# Side-chain swaps in a nanobody against a Thermus SWIM-type domain-containing protein

The target is a SWIM-type domain-containing protein from Thermus.

Target sequence: MPLKERLFQTLSKLEKAKALLGKVHPVAGMDGIFVVESEAQPGKRYLVDLEAETCTCPAYAQGKTRPCKHQVAVVLSLWLREKRERAQARTEARAAERPVA

Starting nanobody, numbered sequentially rather than by an antibody scheme: QVQLVESGGGLVQAGGSLRLSCAASGNIRNVEMNGWYRQTPGSQRELVATIERKNNDYAGNTNYVDSVKGRFTISGDNAKNTVYLQMSSLKPEDTAVYYCNLLVQLGDYTSYALYWGQGTQVTVSS

Computed backbone of the complex, before any changes:
Amino acid sequence: MPLKERLFQTLSKLEKAKALLGKVHPVAGMDGIFVVESEAQPGKRYLVDLEAETCTCPAYAQGKTRPCKHQVAVVLSLWLREKRERAQARTEARAAERPVA
Amino acid sequence: QVQLVESGGGLVQAGGSLRLSCAASGNIRNVEMNGWYRQTPGSQRELVATIERKNNDYAGNTNYVDSVKGRFTISGDNAKNTVYLQMSSLKPEDTAVYYCNLLVQLGDYTSYALYWGQGTQVTVSS
Repeated sequence: MPLKERLFQTLSKLEKAKALLGKVHPVAGMDGIFVVESEAQPGKRYLVDLEAETCTCPAYAQGKTRPCKHQVAVVLSLWLREKRERAQARTEARAAERPVA
Repeated sequence: QVQLVESGGGLVQAGGSLRLSCAASGNIRNVEMNGWYRQTPGSQRELVATIERKNNDYAGNTNYVDSVKGRFTISGDNAKNTVYLQMSSLKPEDTAVYYCNLLVQLGDYTSYALYWGQGTQVTVSS
């Protein structure tokens, strides 16, 4: 498969995952497991396990798309959160270098 | 609190059948899904099948991974709060510890709780 086609598929999956960012939910007490709302079937939920690299959606289960857009959405949401946390930590470290008495 | 107990595992010859059960007890509300997973030593936990729930009913869609589709059936019995995995045409590759889970939506409707059973061993001899 040509490089352009492979990268276009990846970019398309990333675009679909971006639409899911507000639909990623935590599972209480479990750091690597998330619930993602279905975009195609309102009210449906899929379980994503990052450690096991699984998703309960039909595309993943049937082997048609791995990773599926739900797995990508979870990883993207964590990546964005880590970026915000690093930016916050840099701001706090600079404030701590000259603390207000 | 929700507790899940798997049963029905054991040793079976290739081509044989087993029925796994996953009985749920405790305060079971707002159930979204039950799932069956399996794991072999040194490998990641693998999805097997899911059944969607609505208000504790087994009225939703089922889904299967390709490797078990047509051989395994997930179902449930509301009266017993039990989900089943009927396994037929078993292969040595199906040998694993099988786990069930239960996904519930919490009262804030934006977070979830997930419960796992302890697992039941299935061994398929060639």

All structures and binding outcomes described here come from computation, not experiment.

## Trial 1

The binder receives two swaps in its CDR3 loop: Q to H at position 105 and L to W at position 114. Q105 only grazes target R45, while L114 rests against target M30, I33 and L47.

Predicted binding is far weaker, and the starting design remains the baseline. The model cannot place the variant reliably, so its contacts are unknown. Tryptophan may be too bulky for the hydrophobic patch that holds leucine, but the two swaps cannot be judged separately.

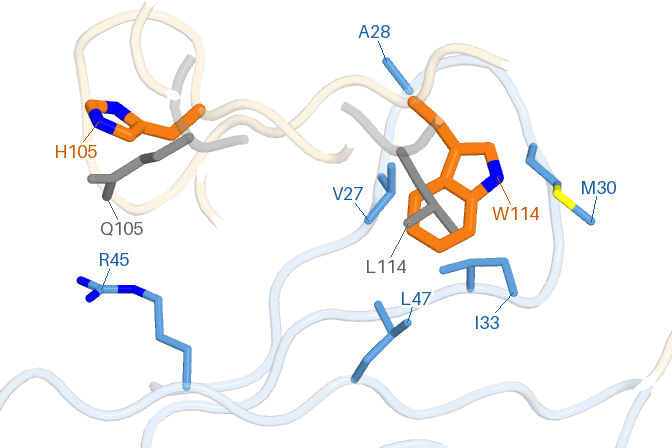
L to W at position 114 and Q to H at position 105 near target M30, I33, R45 and L47, with old side chains gray, new ones orange and target residues blue. These views use one predicted model apiece and draw its polar contacts as dashes; some don't hold up in repeat predictions, and the text doesn't count them.

## Trial 2

This trial combines M to N at position 33, in CDR1, with E to Y at position 52, in CDR2. M33 touches target T56, and E52 lies against target K44, forming a salt bridge with it.

The pair ranks worse and is dropped. N33 hydrogen-bonds to the backbone of target R45, while Y52 contacts target G43 and K44 and hydrogen-bonds to their backbone. Binder Y112 loses its backbone bond to target P26. The new bonds may not repay the loss of a charge pair and a nonpolar contact.

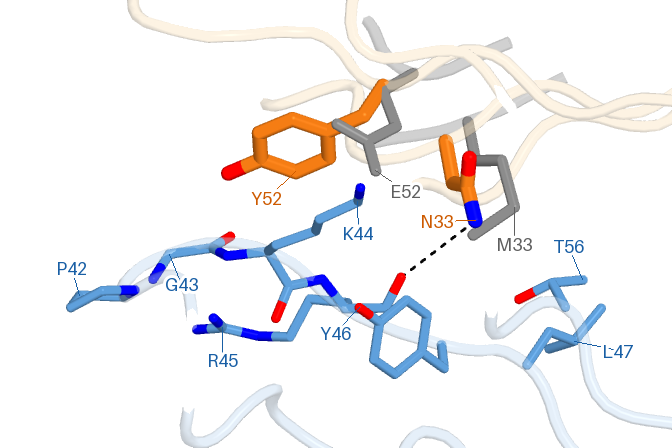
E to Y at position 52 and M to N at position 33, with target G43, K44, R45 and T56.

## Trial 3

The swap is L to S at position 114, replacing the CDR3 leucine that meets target M30, I33 and L47.

It is predicted to destabilize the complex greatly, so leucine stays. No dependable binding geometry emerges. Serine is small and polar, and probably leaves these hydrophobic target side chains poorly covered.

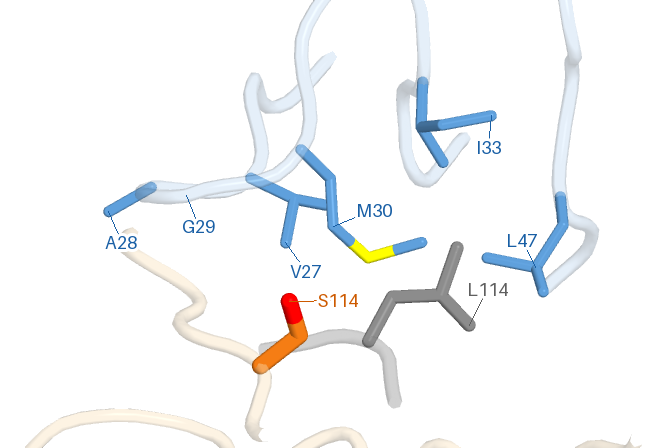
L to S at position 114, beside target M30, I33 and L47.

## Trial 4

CDR3 changes from Y to V at position 112. The tyrosine lies against target H25 and V35, hydrogen-bonds to R45, and pairs its backbone with that of target P26 and A28.

By the model, the variant is far less likely to bind, and the baseline holds. Its position on the target is uncertain. Valine is hydrophobic, but it lacks tyrosine's reach, flat ring and hydroxyl, any of which may matter here.

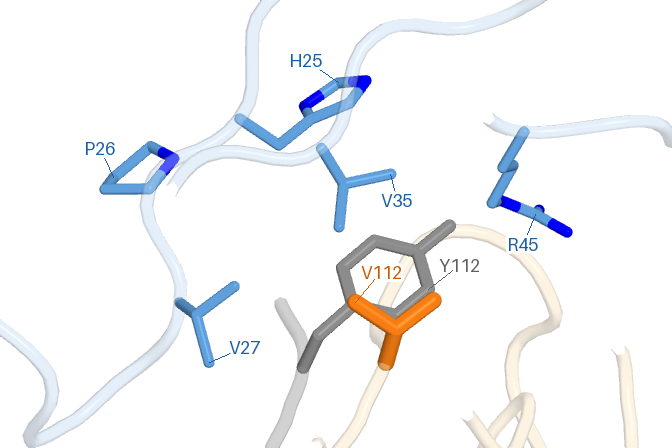
Y to V at position 112, with target H25, P26, V35 and R45.

## Trial 5

Two swaps come together: T to L at position 50, in CDR2, and Y to I at position 112. T50 contacts target T56, while Y112 engages target H25, P26, A28, V35 and R45.

Predicted binding is sharply reduced, and neither swap is kept. There is no trustworthy structure to inspect. The result resembles that of valine at position 112, suggesting that a branched aliphatic group cannot replace the ring, although L50 may contribute too.

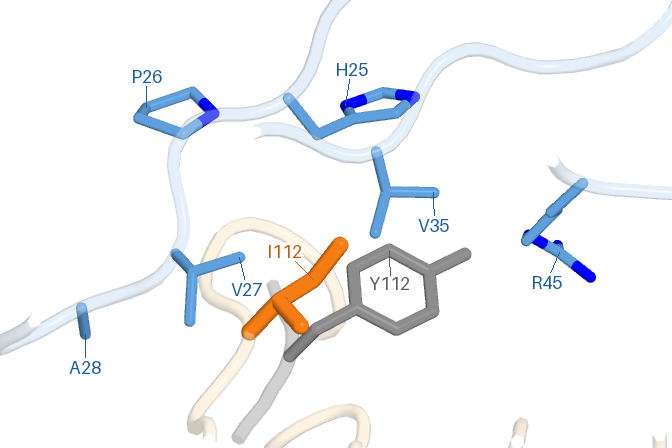
Y to I at position 112, near target H25, A28, V35 and R45.

## Trial 6

The swaps, both in CDR3, are T to Y at position 110 and L to V at position 114. The backbone of T110 hydrogen-bonds to target H25, and L114 covers target M30, I33 and L47.

Predicted binding is weaker, leaving the baseline in place. Y110 leans on target H25, and V114 touches target V27, M30 and L47 but misses I33. Binder E32 gains a salt bridge to target R45, while Y112 loses its backbone bond to target P26. Valine may be too short to fill the patch, though its effect is not isolated.

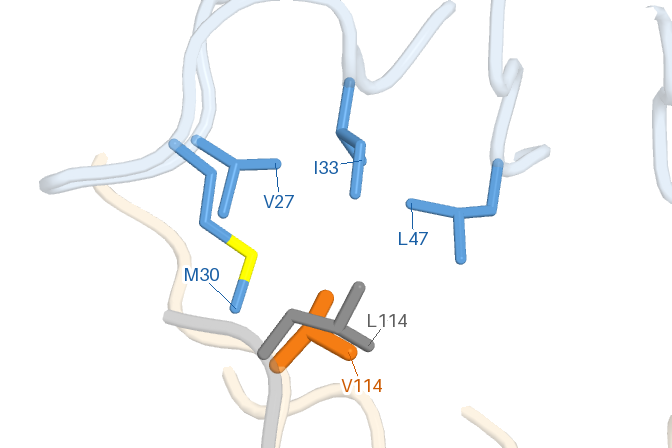
L to V at position 114, among target V27, M30, I33 and L47.

## Trial 7

The swap Y to H at position 112 puts a smaller ring where tyrosine meets target H25, P26, A28, V35 and R45.

The design ranks worse and is set aside. H112 keeps the hydrogen bonds to target A28 and R45 and lies against V35 and R45, but no longer engages H25 or P26. Binder E32 gains a salt bridge, and Y109 a backbone hydrogen bond, to target R45, while T110 trades its bond to target H25 for packing. The penalty is milder than with valine, suggesting that an aromatic, hydrogen-bonding side chain preserves part of tyrosine's role.

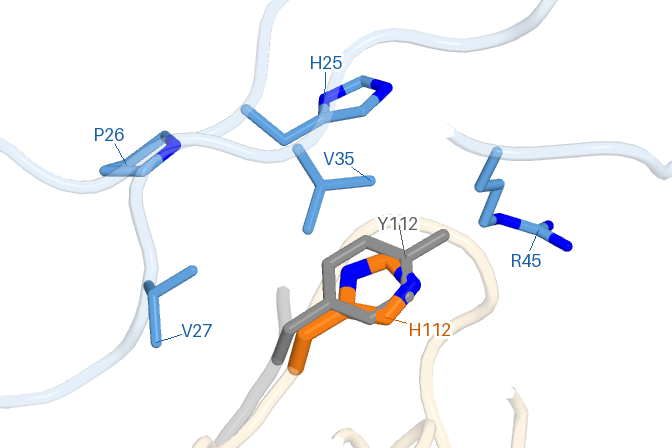
Y to H at position 112, with target H25, P26, V35 and R45.

## Trial 8

Here the swap is Y to N at position 112, replacing the ring that spans target H25 and V35 and hydrogen-bonds to R45.

Predicted binding is much weaker, so tyrosine is retained. The model settles on no reliable arrangement. Asparagine can form hydrogen bonds but offers little nonpolar surface, which suggests that polarity alone is insufficient here.

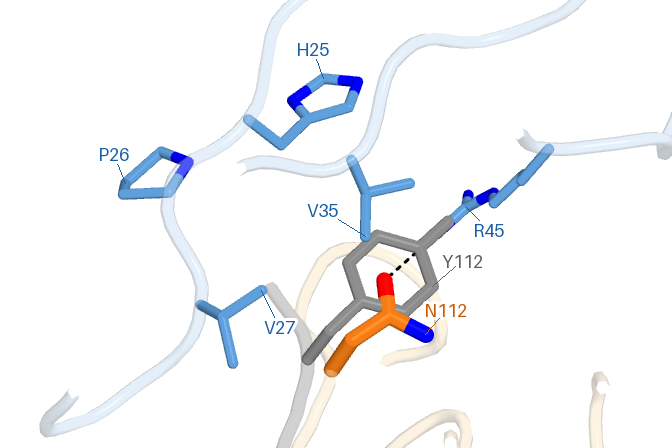
Y to N at position 112, beside target H25, V35 and R45.

## Trial 9

CDR3 receives L to I at position 103, where leucine contacts target V35.

The variant ranks far worse and is discarded. It cannot be placed with confidence, so no contacts explain this large response to an isomer. Isoleucine branches closer to the backbone and might fit poorly at the base of the loop.

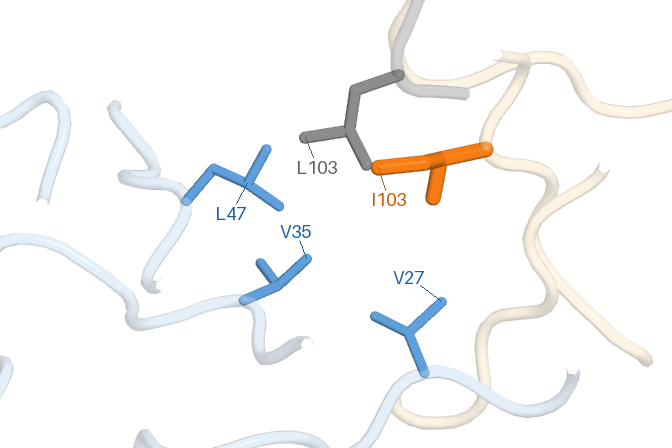
L to I at position 103, near target V27, V35 and L47.

## Trial 10

The swap is Y to P at position 109, a CDR3 site where tyrosine has no persistent contact with the target.

Predicted binding is improved, and P109 enters the baseline. The proline only brushes target R45. Binder T110 now rests against target H25 instead of hydrogen-bonding to it, and Y112 loses its backbone bond to target P26. These contacts do not explain the gain. Proline restricts the backbone and may favor a loop shape suited to the target.

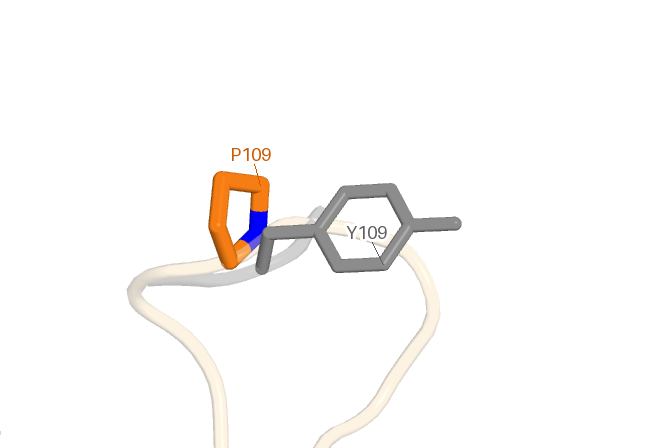
Y to P at position 109, with no target residue near enough to be drawn.

## Trial 11

On the new baseline, M to N at position 33 is made alone. The CDR1 methionine touches target T56.

The swap is predicted to destabilize the complex severely, and methionine stays. N33 again hydrogen-bonds to the backbone of target R45, and binder E32 gains contact with that arginine. However, binder N63 loses its hydrogen bonds to the backbone of target T56 and C57. Methionine may help seat the binder so that these framework bonds can form.

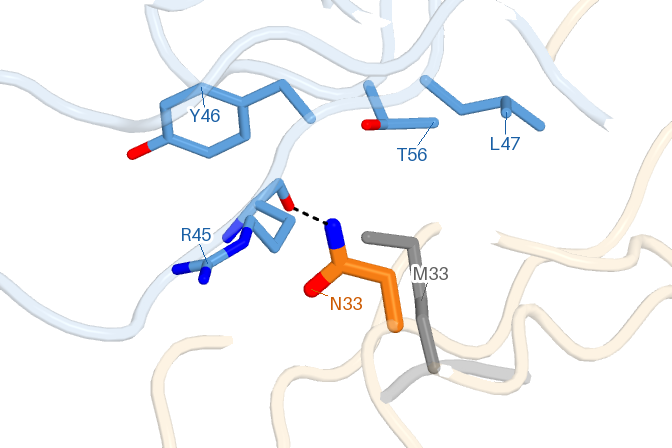
M to N at position 33, with target R45, Y46, L47 and T56.

## Trial 12

CDR2 changes from T to Y at position 50, where threonine sits against target T56.

Predicted binding is greatly reduced, and the baseline stands. Y50 still touches target T56 and adds a hydrogen bond to its backbone. Yet binder N63 loses its bonds to target T56 and C57, and V65 parts from target A61. The large ring probably pushes the neighboring framework away, costing more than the new bond supplies.

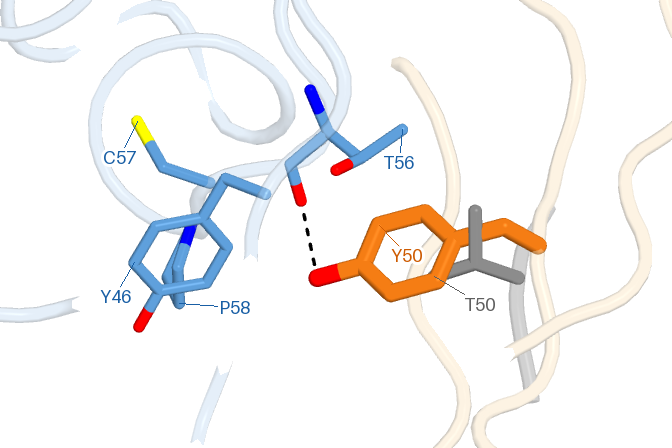
T to Y at position 50, beside target Y46, T56, C57 and P58.

## Trial 13

The swap Y to V at position 112 is now made with P109 present. In this baseline, tyrosine lies against target H25, V35 and R45, and hydrogen-bonds to R45 and the A28 backbone.

The model again finds the variant far less likely to bind, and it is not kept. No credible placement results. Whatever proline contributes, it does not appear to remove the need for the ring.

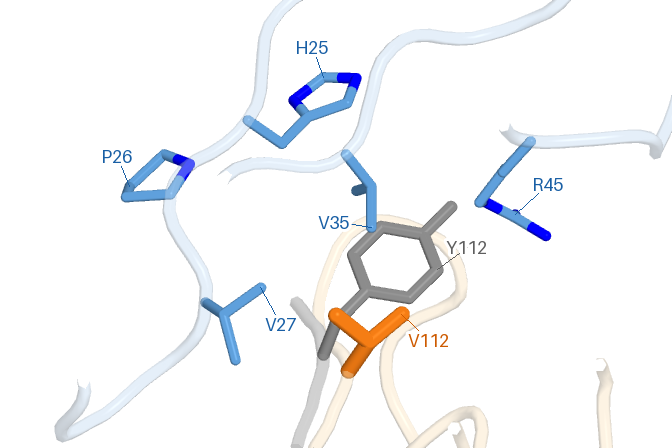
Y to V at position 112, near target H25, V27, V35 and R45.

## Trial 14

CDR1 receives E to L at position 32. The glutamate makes only glancing contact with target G43 and R45.

Predicted binding is stronger, and L32 joins P109 in the baseline. Leucine itself merely skims target R45, so the contacts offer little explanation. One possibility is that a neutral side chain is easier to shield from water at the interface edge than a carboxylate without a steady partner.

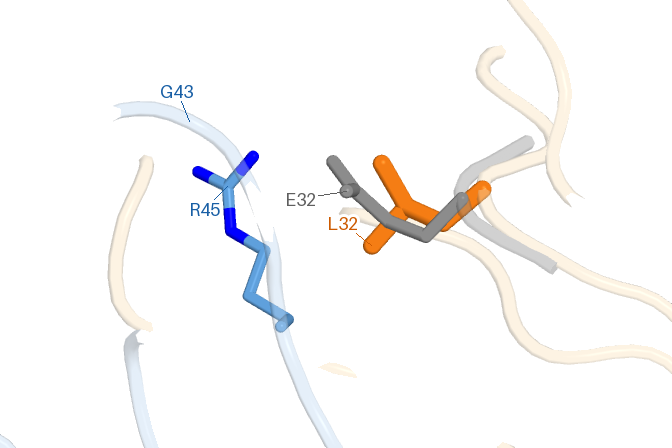
E to L at position 32, with target G43 and R45.

## Trial 15

This trial pairs L to I at position 32 with E to D at position 52. L32 lightly touches target R45, and E52 forms a salt bridge with target K44.

Together they are predicted to stabilize the complex, and both pass into the baseline. I32 makes fuller contact with target R45, while D52 keeps the salt bridge using a shorter side chain. Closer packing against the arginine or a less flexible charge pair could account for the gain, but neither swap is tested alone.

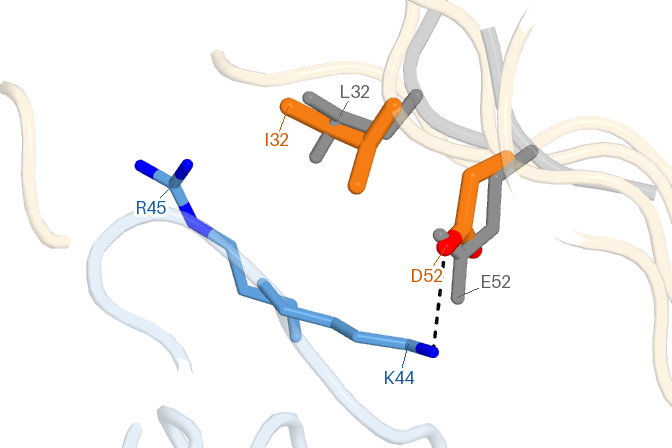
E to D at position 52 and L to I at position 32, beside target K44 and R45.

## Trial 16

The single swap T to L at position 50 replaces the CDR2 threonine that contacts target T56.

The design ranks worse, so threonine remains. The binder shifts on the target, and L50 meets target L47 instead. Binder M33 moves from target T56 to Y46 and L47, and binder Y37 gains a hydrogen bond to target D49. In the framework, Q44 loses its contact with target A52, and the binder's own L47 leaves target T56. Leucine seems too large for the original fit around T56.

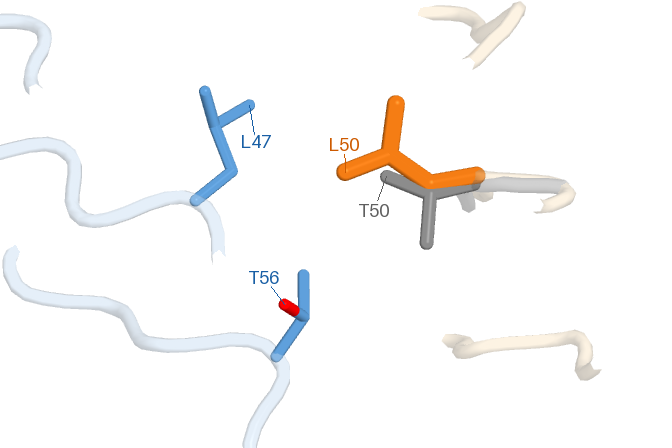
T to L at position 50 near target L47 and T56, with the old binder laid onto the new pose.

## Trial 17

Here T to L at position 50 is combined with Q to D at position 105. T50 rests on target T56, and Q105 has only marginal contact with target R45.

Predicted binding is reduced, and neither swap is adopted. L50 touches target T56, and D105 forms a salt bridge with target R45. Binder M33, N63 and L103 gain contacts with target Y46, T56 and V27, respectively. However, binder M33 and L47 again lose target T56, and Q44 loses target A52. These losses also occur with L50 alone, suggesting that the new charge pair does not offset the leucine's disturbance.

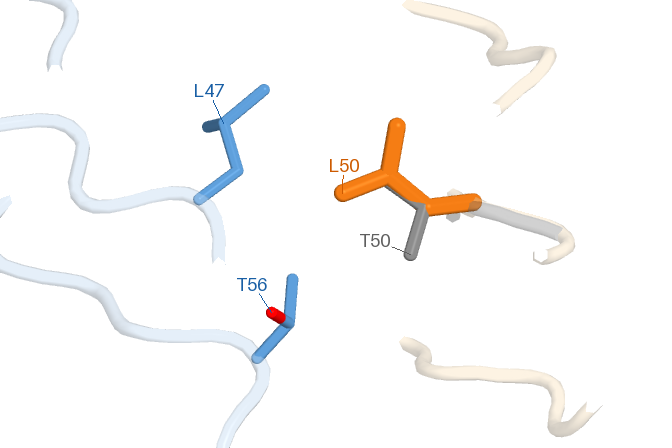
T to L at position 50 with target L47 and T56, the old binder superimposed on the new pose.

## The best design and what the target favors

The best design is the baseline from trial 15. Relative to the start, it carries E to I at position 32, E to D at position 52 and Y to P at position 109. It ranks far better than the starting nanobody, and its interface is predicted with confidence.

Final sequence: QVQLVESGGGLVQAGGSLRLSCAASGNIRNVIMNGWYRQTPGSQRELVATIDRKNNDYAGNTNYVDSVKGRFTISGDNAKNTVYLQMSSLKPEDTAVYYCNLLVQLGDPTSYALYWGQGTQVTVSS

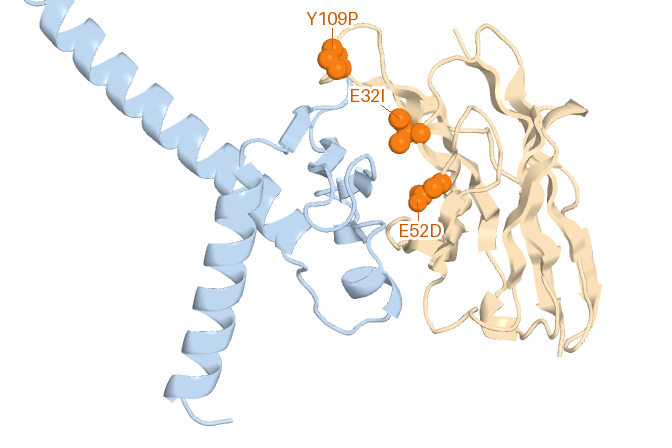
The whole final complex, with the target pale blue, the binder pale orange and the side chains that differ from the start as orange spheres.

The predictions favor a CDR3 anchored by Y112, L114 and L103. Position 112 prefers a large aromatic side chain that covers target H25 and V35 and hydrogen-bonds to R45. Histidine is a partial substitute, while aliphatic residues and asparagine fare much worse. Leucine at 114 suits the hydrophobic patch of target M30, I33 and L47, and leucine at 103, against target V35 and L47, cannot be replaced even by isoleucine. Proline is favored at 109, perhaps for loop shape.

Around target T56, the predictions favor methionine at binder position 33 and a compact threonine at 50. These appear to let framework residues Q44, L47, N63, V65 and D66 keep their contacts along the target from E51 to Q62. Nearby, the preferred combination is a nonpolar isoleucine at 32 against target R45 and an acidic residue at 52 paired with target K44.

By the model, the changes to avoid are added bulk at position 50, small polar residues at 33, 112 or 114, and swaps that gain a hydrogen bond or salt bridge while disturbing the surrounding fit.